# A nanobody against a DUF3310 domain

A phenylalanine in one of the target's helices is the landmark of this site. It lies near an isoleucine and a leucine, with a proline and a tyrosine in an adjacent loop and charged residues around the margin. The target is a DUF3310 domain-containing protein from the Terrabacteria group, and the binder is a 118-residue nanobody. All structures and outcomes here are computed predictions, not experimental measurements.

Target sequence: MTDNINHPEHYESGPYECILLTEKCSFNVGNMIKYVWRHRLKNHPVEDLQKALWYARRAKEDSEAFGPCRRAFRYTSNMDTGTFEWPGTDFKTLLNIKKNFCQTPAEKQFYDALMTENSDKAIEALETLIKEAEQ

Starting nanobody: QVQLQESGGGLVQAGGSLRLSCAASGTILSRYYNGWYRQAPGKERELVAGILYNGSINYADSVKSRFTISRDNAKNTVYLQMNSLKPEDTAVYYCAAIYLGPRIISYWGQGTQVTVSS

Computed backbone of the complex, before any changes:
């Protein structure tokens, strides 16, 4: 909390733990988000983004929600809250905060796509991110 | 009992400045993401600026370079310095303290009106 002004590790780790987003999603959608989240934090950003795209395409092929899933909702209610609660409101709150820490328009577009659960726009943003990371 | 109280709103001419304050009781603000949000009539509430518990700061694009968020931990108070105000900044401004855990817990102030006249 008392860290210095130029703390790049704070920017790289994001505003909260990535699991807070991914735990609310299906396996495929969660992994998509995880690899987008970490691509700037690891040595192989293009590889991470390609993994994210693979999971995104698999999730779309399987007609999975690009947002909180019903299986994750039931798990969350039983384990975390102890109440019967839909986690969509928390998911959007987390996205709203995360997108304002994004470094590029394409990253922001990816999280914006998740705000509306728009799989096509999420994949488009991923393809843009890959092109940018290959340069 | 956690309470957030905004102050510092009012009527100001375009190009002017205001400083909003959000004083907290019943909790320590530095444990939370502290955000300033605003809501104009007929519009959704939007995030304006935030300061994370580790001091990292974010701004909405529409207010970047004009607004400055800060936190005084000794006074348990978060501030929003608003410079170069425009009529489109007219809104009710709310402060929030948001715990970013497995379940989000949010505390909100009652809001303070900011009106920017041309």
């Amino acid at each position: 909390m008392t860290d210095n002004i130029n703390h790049p590790e704070h920017y790289e780790s994001g505003p909260y733990e990535c699991i807070l987003l991914t735990e609310k999603c299906s396996f495929n959608v969660g992994n998509m988000i995880k690899y987008v989240w970490r691509h700037r934090l690891k040595n192989h950003p293009v590889e991470d983004l390609q993994k994210a795209l693979w999971y995104a395409r698999r999730a779309k092929e399987d007609s999975e929600a690009f947002g909180p899933c019903r299986r994750a909702f039931r798990y969350t209610s039983n384990m975390d809250t102890g109440t019967f609660e839909w986690p969509g409101t928390d998911f959007k709150t987390l996205l709203n905060i995360k997108k304002n820490f994004c470094q590029t328009p394409a990253e922001k577009q990816f999280y914006d796509a998740l705000m509306t659960e728009n799989s096509d726009k999420a994949i488009e943003a991923l393809e843009t991110l890959i092109k940018e990371a290959e340069q | 009992q956690v309470q957030l109280q905004e102050s510092g709103g009012g009527l100001v001419q375009a190009g002017g400045s205001l400083r909003l304050s959000c004083a907290a009781s019943g909790t320590i603000l530095s444990r939370y993401y502290n955000g300033w949000y605003r809501q104009a009539p007929g519009k959704e509430r939007e995030l304006v600026a935030g300061i994370l518990y580790n001091g990292s700061i974010n701004y909405a694009d529409s207010v970047k370079s004009r607004f400055t968020i800060s936190r005084d931990n000794a006074k348990n108070t978060v501030y929003l310095q608003m410079n170069s105000l425009k009529p489109e900044d007219t809104a009710v401004y709310y402060c929030a303290a948001i715990y970013l855990g497995p379940r989000i817990i949010s505390y909100w102030g009652q809001g303070t009106q900011v009106t920017v006249s041309s």

Numbering is sequential along each chain and follows no antibody scheme. At each step a script makes substitutions in the template, the best design so far, and the variant is compared with it.

At the start, binder Y33 in CDR1 rests against target I97 and F101. In CDR2, L52 meets target P15, and N58 meets target N100 and F101. In CDR3, L100 contacts target Y16 and I97, while I104 lies against target D90 and L94. Binder R103 and framework D61 form salt bridges with target E85 and K108, respectively.

## Contacts from the three CDRs

Step 1 is Y53F+I104H. Binder Y53 grazes target P15, while I104 adds a backbone hydrogen bond to its packing against target D90. Predicted affinity decreases sharply relative to the template. The variant cannot be placed with confidence. A polar imidazole may suit target L94 poorly, though the loss of the tyrosine hydroxyl could also contribute.

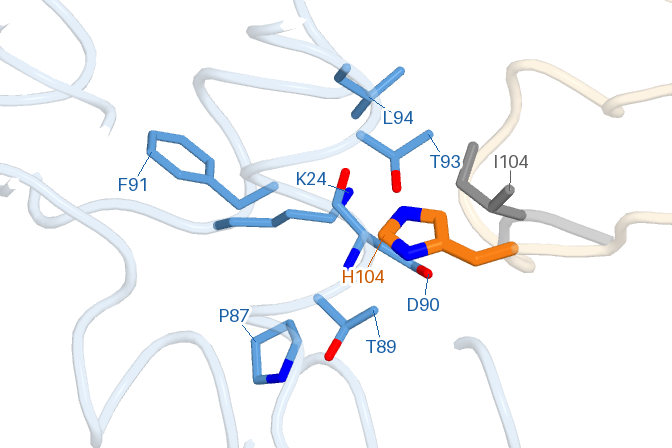
I104H near target D90, T93 and L94, with the variant overlaid on the earlier pose, the old side chain gray, the new one orange and target residues blue. Only one of the repeated predictions is pictured each time, with dashes for its possible hydrogen bonds; the text follows the consensus of the predictions, so the two can differ.

Step 2, S30R+L52Q, replaces a binder serine with no steady contact and the leucine against target P15. The variant is predicted to be a far worse binder than the template. No reliable pose emerges. Glutamine's amide is a plausible mismatch for the nonpolar proline ring, but its effect is not separated from the arginine's.

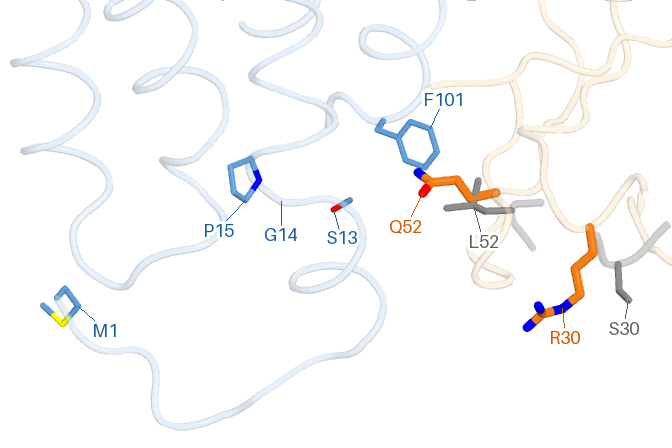
L52Q and S30R with target G14, P15 and F101.

Step 3, Y33L+L52I, changes the binder residues facing target I97 and F101 and target P15, respectively. The predicted effect is to reduce binding. The binding mode becomes uncertain. Both new side chains are hydrophobic, so shape is the likelier problem, through either the lost ring or the relocated branch.

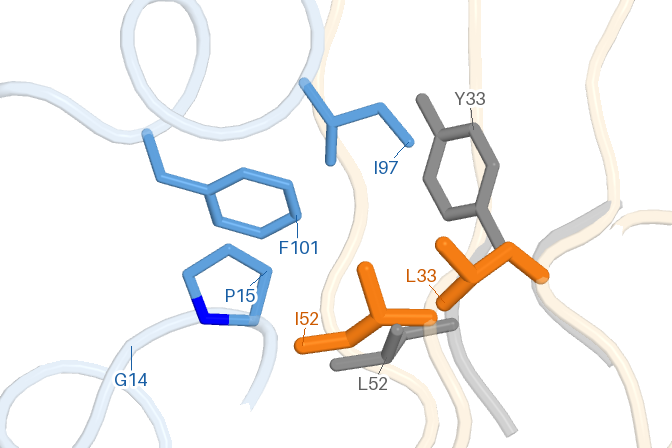
L52I and Y33L near target P15, I97 and F101, with the variant overlaid on the earlier pose.

Step 4, Y33F+N58S, alters the binder residues that share target F101, with Y33 also touching I97 and N58 touching N100. Predicted affinity increases, and the variant becomes the template. In a shifted pose, F33 keeps only I97, while S58 retains both N100 and F101. Binder framework L47 now reaches target I97 and binder L52 reaches target F101, although R103 loses its salt bridge. Trimming these side chains may let the hydrophobic surfaces settle closer, but neither substitution can be credited alone.

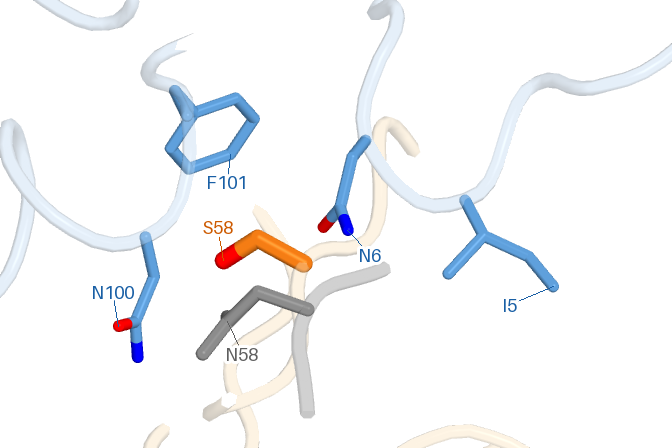
N58S beside target N100 and F101.

Step 5 is I98S+I104S, both in CDR3, where I98 rests on target T93 and I104 on target D90 and L94. The variant is modelled as a much poorer binder. Its position on the target is unresolved. Small polar serines probably leave uncovered the stretch of helix that the isoleucines shield.

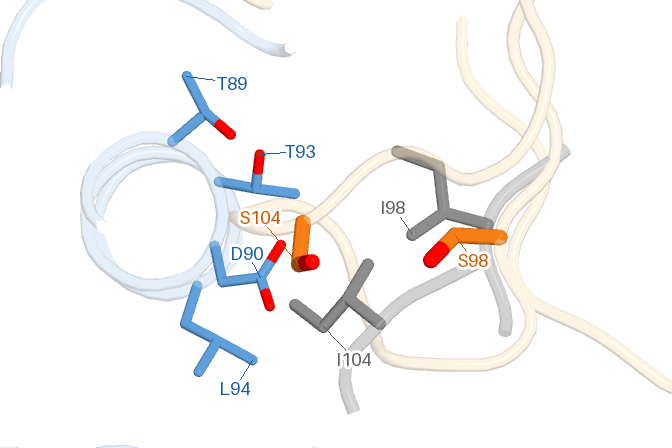
I104S and I98S near target D90, T93 and L94, with the variant overlaid on the earlier pose.

Step 6, F33M+G101W, replaces the binder ring against target I97 and a CDR3 glycine that brushes target L20. Together they greatly reduce predicted binding. No dependable complex results. Flexible methionine may substitute poorly for a flat ring, and tryptophan may crowd the loop or forbid a conformation open to glycine.

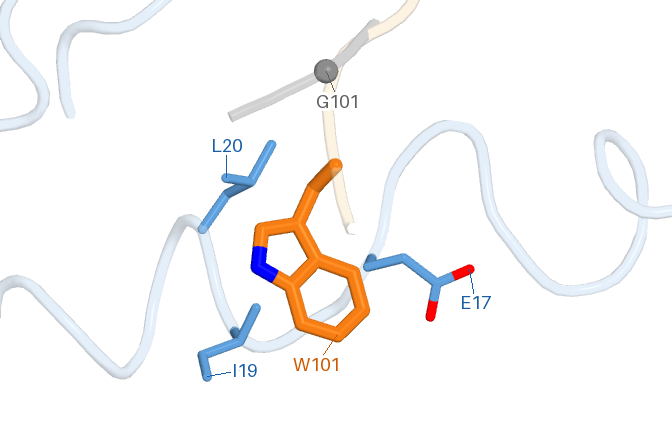
G101W with target E17, I19 and L20.

Step 7 makes L52I alone, where the binder leucine contacts target P15 and F101. Computed affinity increases, and I52 enters the template. The isoleucine keeps both contacts, the pose shifts, and binder R103 regains its salt bridge with target E85. Branching nearer the backbone may fit this spot better. The result points to Y33L as the liability in step 3, although the template has since changed.

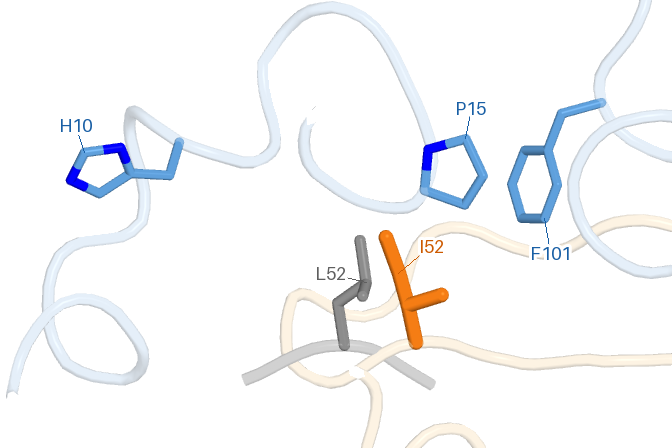
L52I with target H10, P15 and F101.

## CDR1

Step 8, F33W, enlarges the binder ring that lies against target I97. The variant is expected to bind far worse than the template. It has no trustworthy pose. The indole is probably too large for the space that phenylalanine occupies.

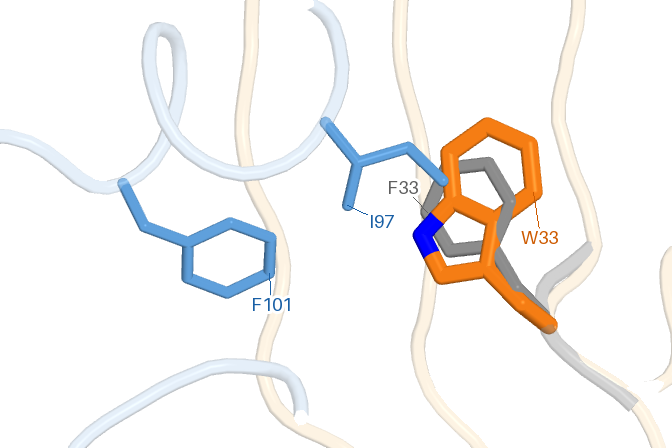
F33W near target I97 and F101, with the variant overlaid on the earlier pose.

Step 9, R31N, replaces a binder arginine that makes no lasting target contact. It does essentially nothing to predicted binding, and the template keeps R31. The asparagine likewise stays clear of the target. The bridge between binder R103 and target E85 disappears without evident cost, which suggests that it contributes little.

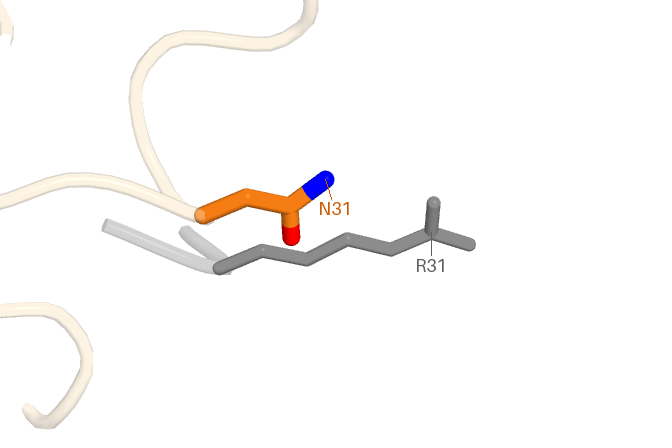
R31N, with no target residue close enough to be drawn.

## The face against target residues 90 to 101

Step 10 is S58V+I104F. Binder S58 contacts target N100 and F101, and I104 now spans target D90, T93 and L94, with its backbone hydrogen bond to D90. Predicted affinity falls steeply. The pose moves, V58 loses N100, and F104 loses both L94 and the hydrogen bond. The R103 salt bridge also goes. Added bulk at either position may push the binder out of register.

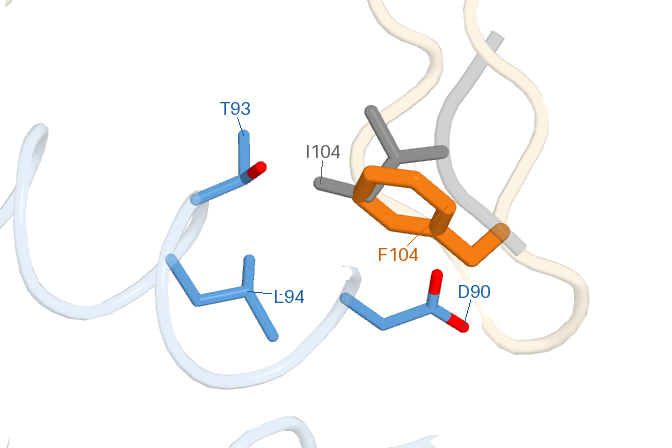
I104F with target D90, T93 and L94.

Step 11, I57M+I98L, changes binder residues that only skim target F101 and T93, respectively. The variant is predicted to be a better binder, and both substitutions are carried forward. M57 still skims F101, while L98 lightly touches I97 as well as T93. Better hydrophobic fit at the margin is possible, but such faint contacts do not clearly explain the gain or assign it to either substitution.

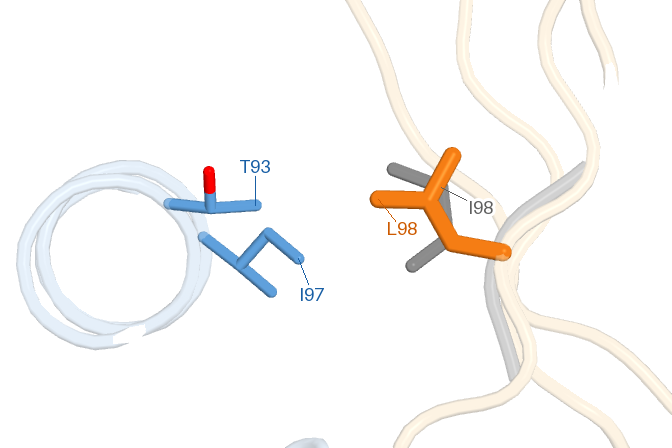
I98L with target T93 and I97.

Step 12, F33L, puts an aliphatic side chain in place of the binder ring on target I97. The effect is a large reduction in predicted binding. The model cannot settle on a pose. Taken with the methionine and tryptophan variants, this suggests that position 33 needs a single flat ring and that hydrophobicity alone is insufficient.

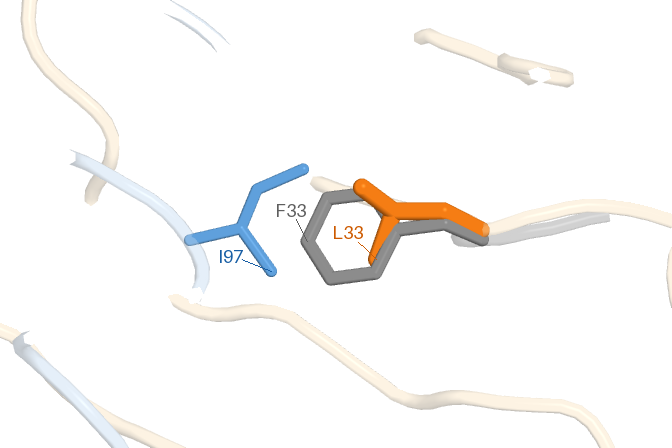
F33L near target I97, with the variant overlaid on the earlier pose.

Step 13 makes I104F alone, at the binder residue that covers target D90, T93 and L94. Modelled affinity decreases greatly. F104 keeps these neighbours, but the pose shifts and the backbone hydrogen bond to D90 is lost, as in step 10. The ring probably holds the CDR3 backbone away from the aspartate, whereas compact isoleucine permits packing and hydrogen bonding together.

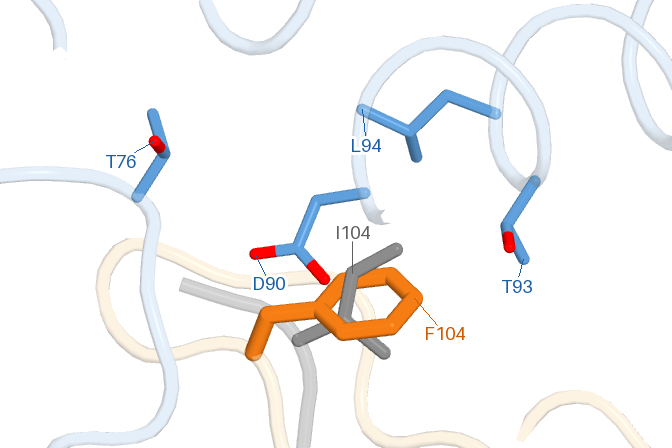
I104F with target T76, D90, T93 and L94, the old binder overlaid on the new pose.

Step 14, S58D, introduces a charge where the binder serine meets target N100 and F101. The variant is predicted to be a far weaker binder. D58 keeps both contacts in a shifted pose, and a close approach of like charges between binder K64 and target K108 disappears. That relief is apparently outweighed, perhaps by the cost of stripping water from a larger, charged side chain beside an aromatic ring.

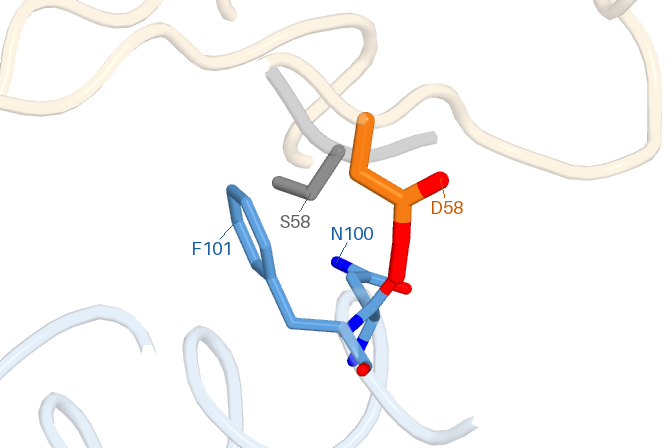
S58D beside target N100 and F101.

Step 15, P102G, removes a CDR3 proline that lightly touches target L20, E23, K24, T76 and D90. The substitution reduces predicted binding. Glycine retains only a glancing contact with L20. The proline probably helps by filling space and by stiffening the loop just before I104.

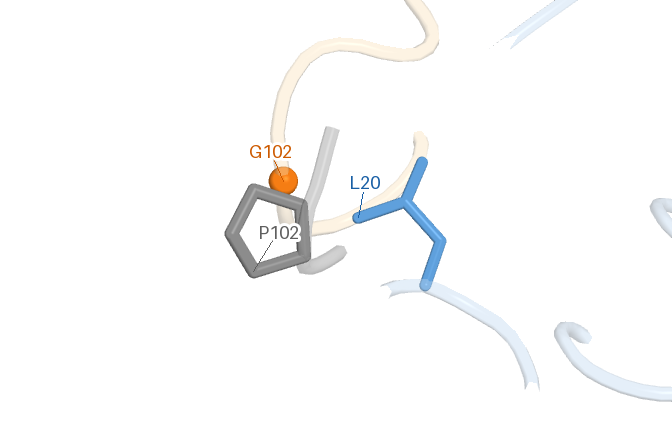
P102G near target L20, with the old binder overlaid on the new pose.

Step 16 is S58L+L98Y. Binder S58 sits against target N100 and F101, and L98 grazes target T93 and I97. Computed affinity drops far below the template's. L58 keeps its neighbours and Y98 presses on T93, but the pose shifts and binder I104 loses its own contact with T93. The tyrosine may displace I104, or the leucine may wedge the surfaces apart.

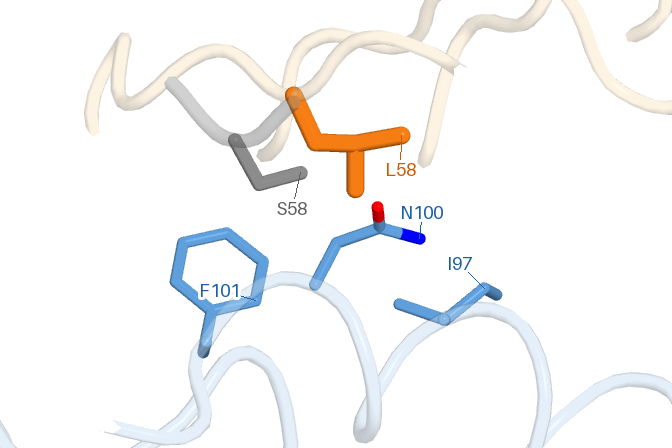
S58L with target I97, N100 and F101.

Step 17, S58W, places the largest side chain at the binder position facing target N100 and F101. The variant is expected to be a much worse binder. No credible placement is found. Limited room is the likely reason, since every larger residue tried in place of serine belongs to a poorer variant, whatever its polarity.

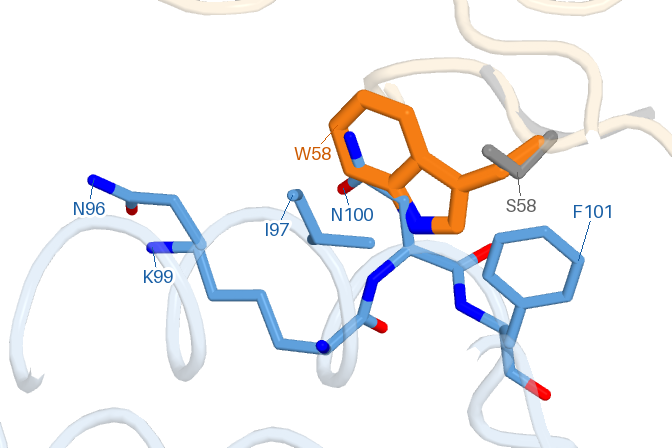
S58W near target N96, I97, N100 and F101, with the variant overlaid on the earlier pose.

## The complete interface

The best design is the template from step 11, carrying Y33F+L52I+I57M+N58S+I98L. It is predicted to bind far better than the starting nanobody, and its interface is modelled with confidence.

Final nanobody: QVQLQESGGGLVQAGGSLRLSCAASGTILSRYFNGWYRQAPGKERELVAGIIYNGSMSYADSVKSRFTISRDNAKNTVYLQMNSLKPEDTAVYYCAALYLGPRIISYWGQGTQVTVSS

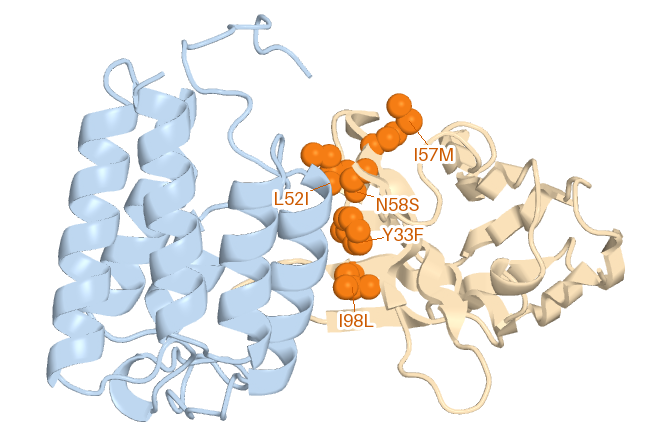
The final complex, with the target pale blue, the binder pale orange and the side chains that differ from the start as orange spheres.

The predictions favor a closely fitted hydrophobic surface around target I97, supplied by binder F33, L47 and L100, the last of which also meets target Y16. Position 33 prefers phenylalanine to leucine or tryptophan. Target P15 suits isoleucine at binder position 52, and target N100 and F101 suit a small, uncharged serine at 58.

In CDR3, the predictions favor proline at 102 and isoleucine at 104, which covers target T93 and L94 while its backbone bonds to D90. Binder M57 and L98 are favored as a pair at the margin. Binder D61 pairs with target K108 despite the like charge of nearby binder K64, while the R103 bridge to target E85 appears dispensable.

The features to avoid, by these predictions, are bulk or negative charge at binder position 58, a ring at 104, and glycine at 102. Polar replacements at 52, 98 and 104 also look unfavorable, though they appear only in combined substitutions.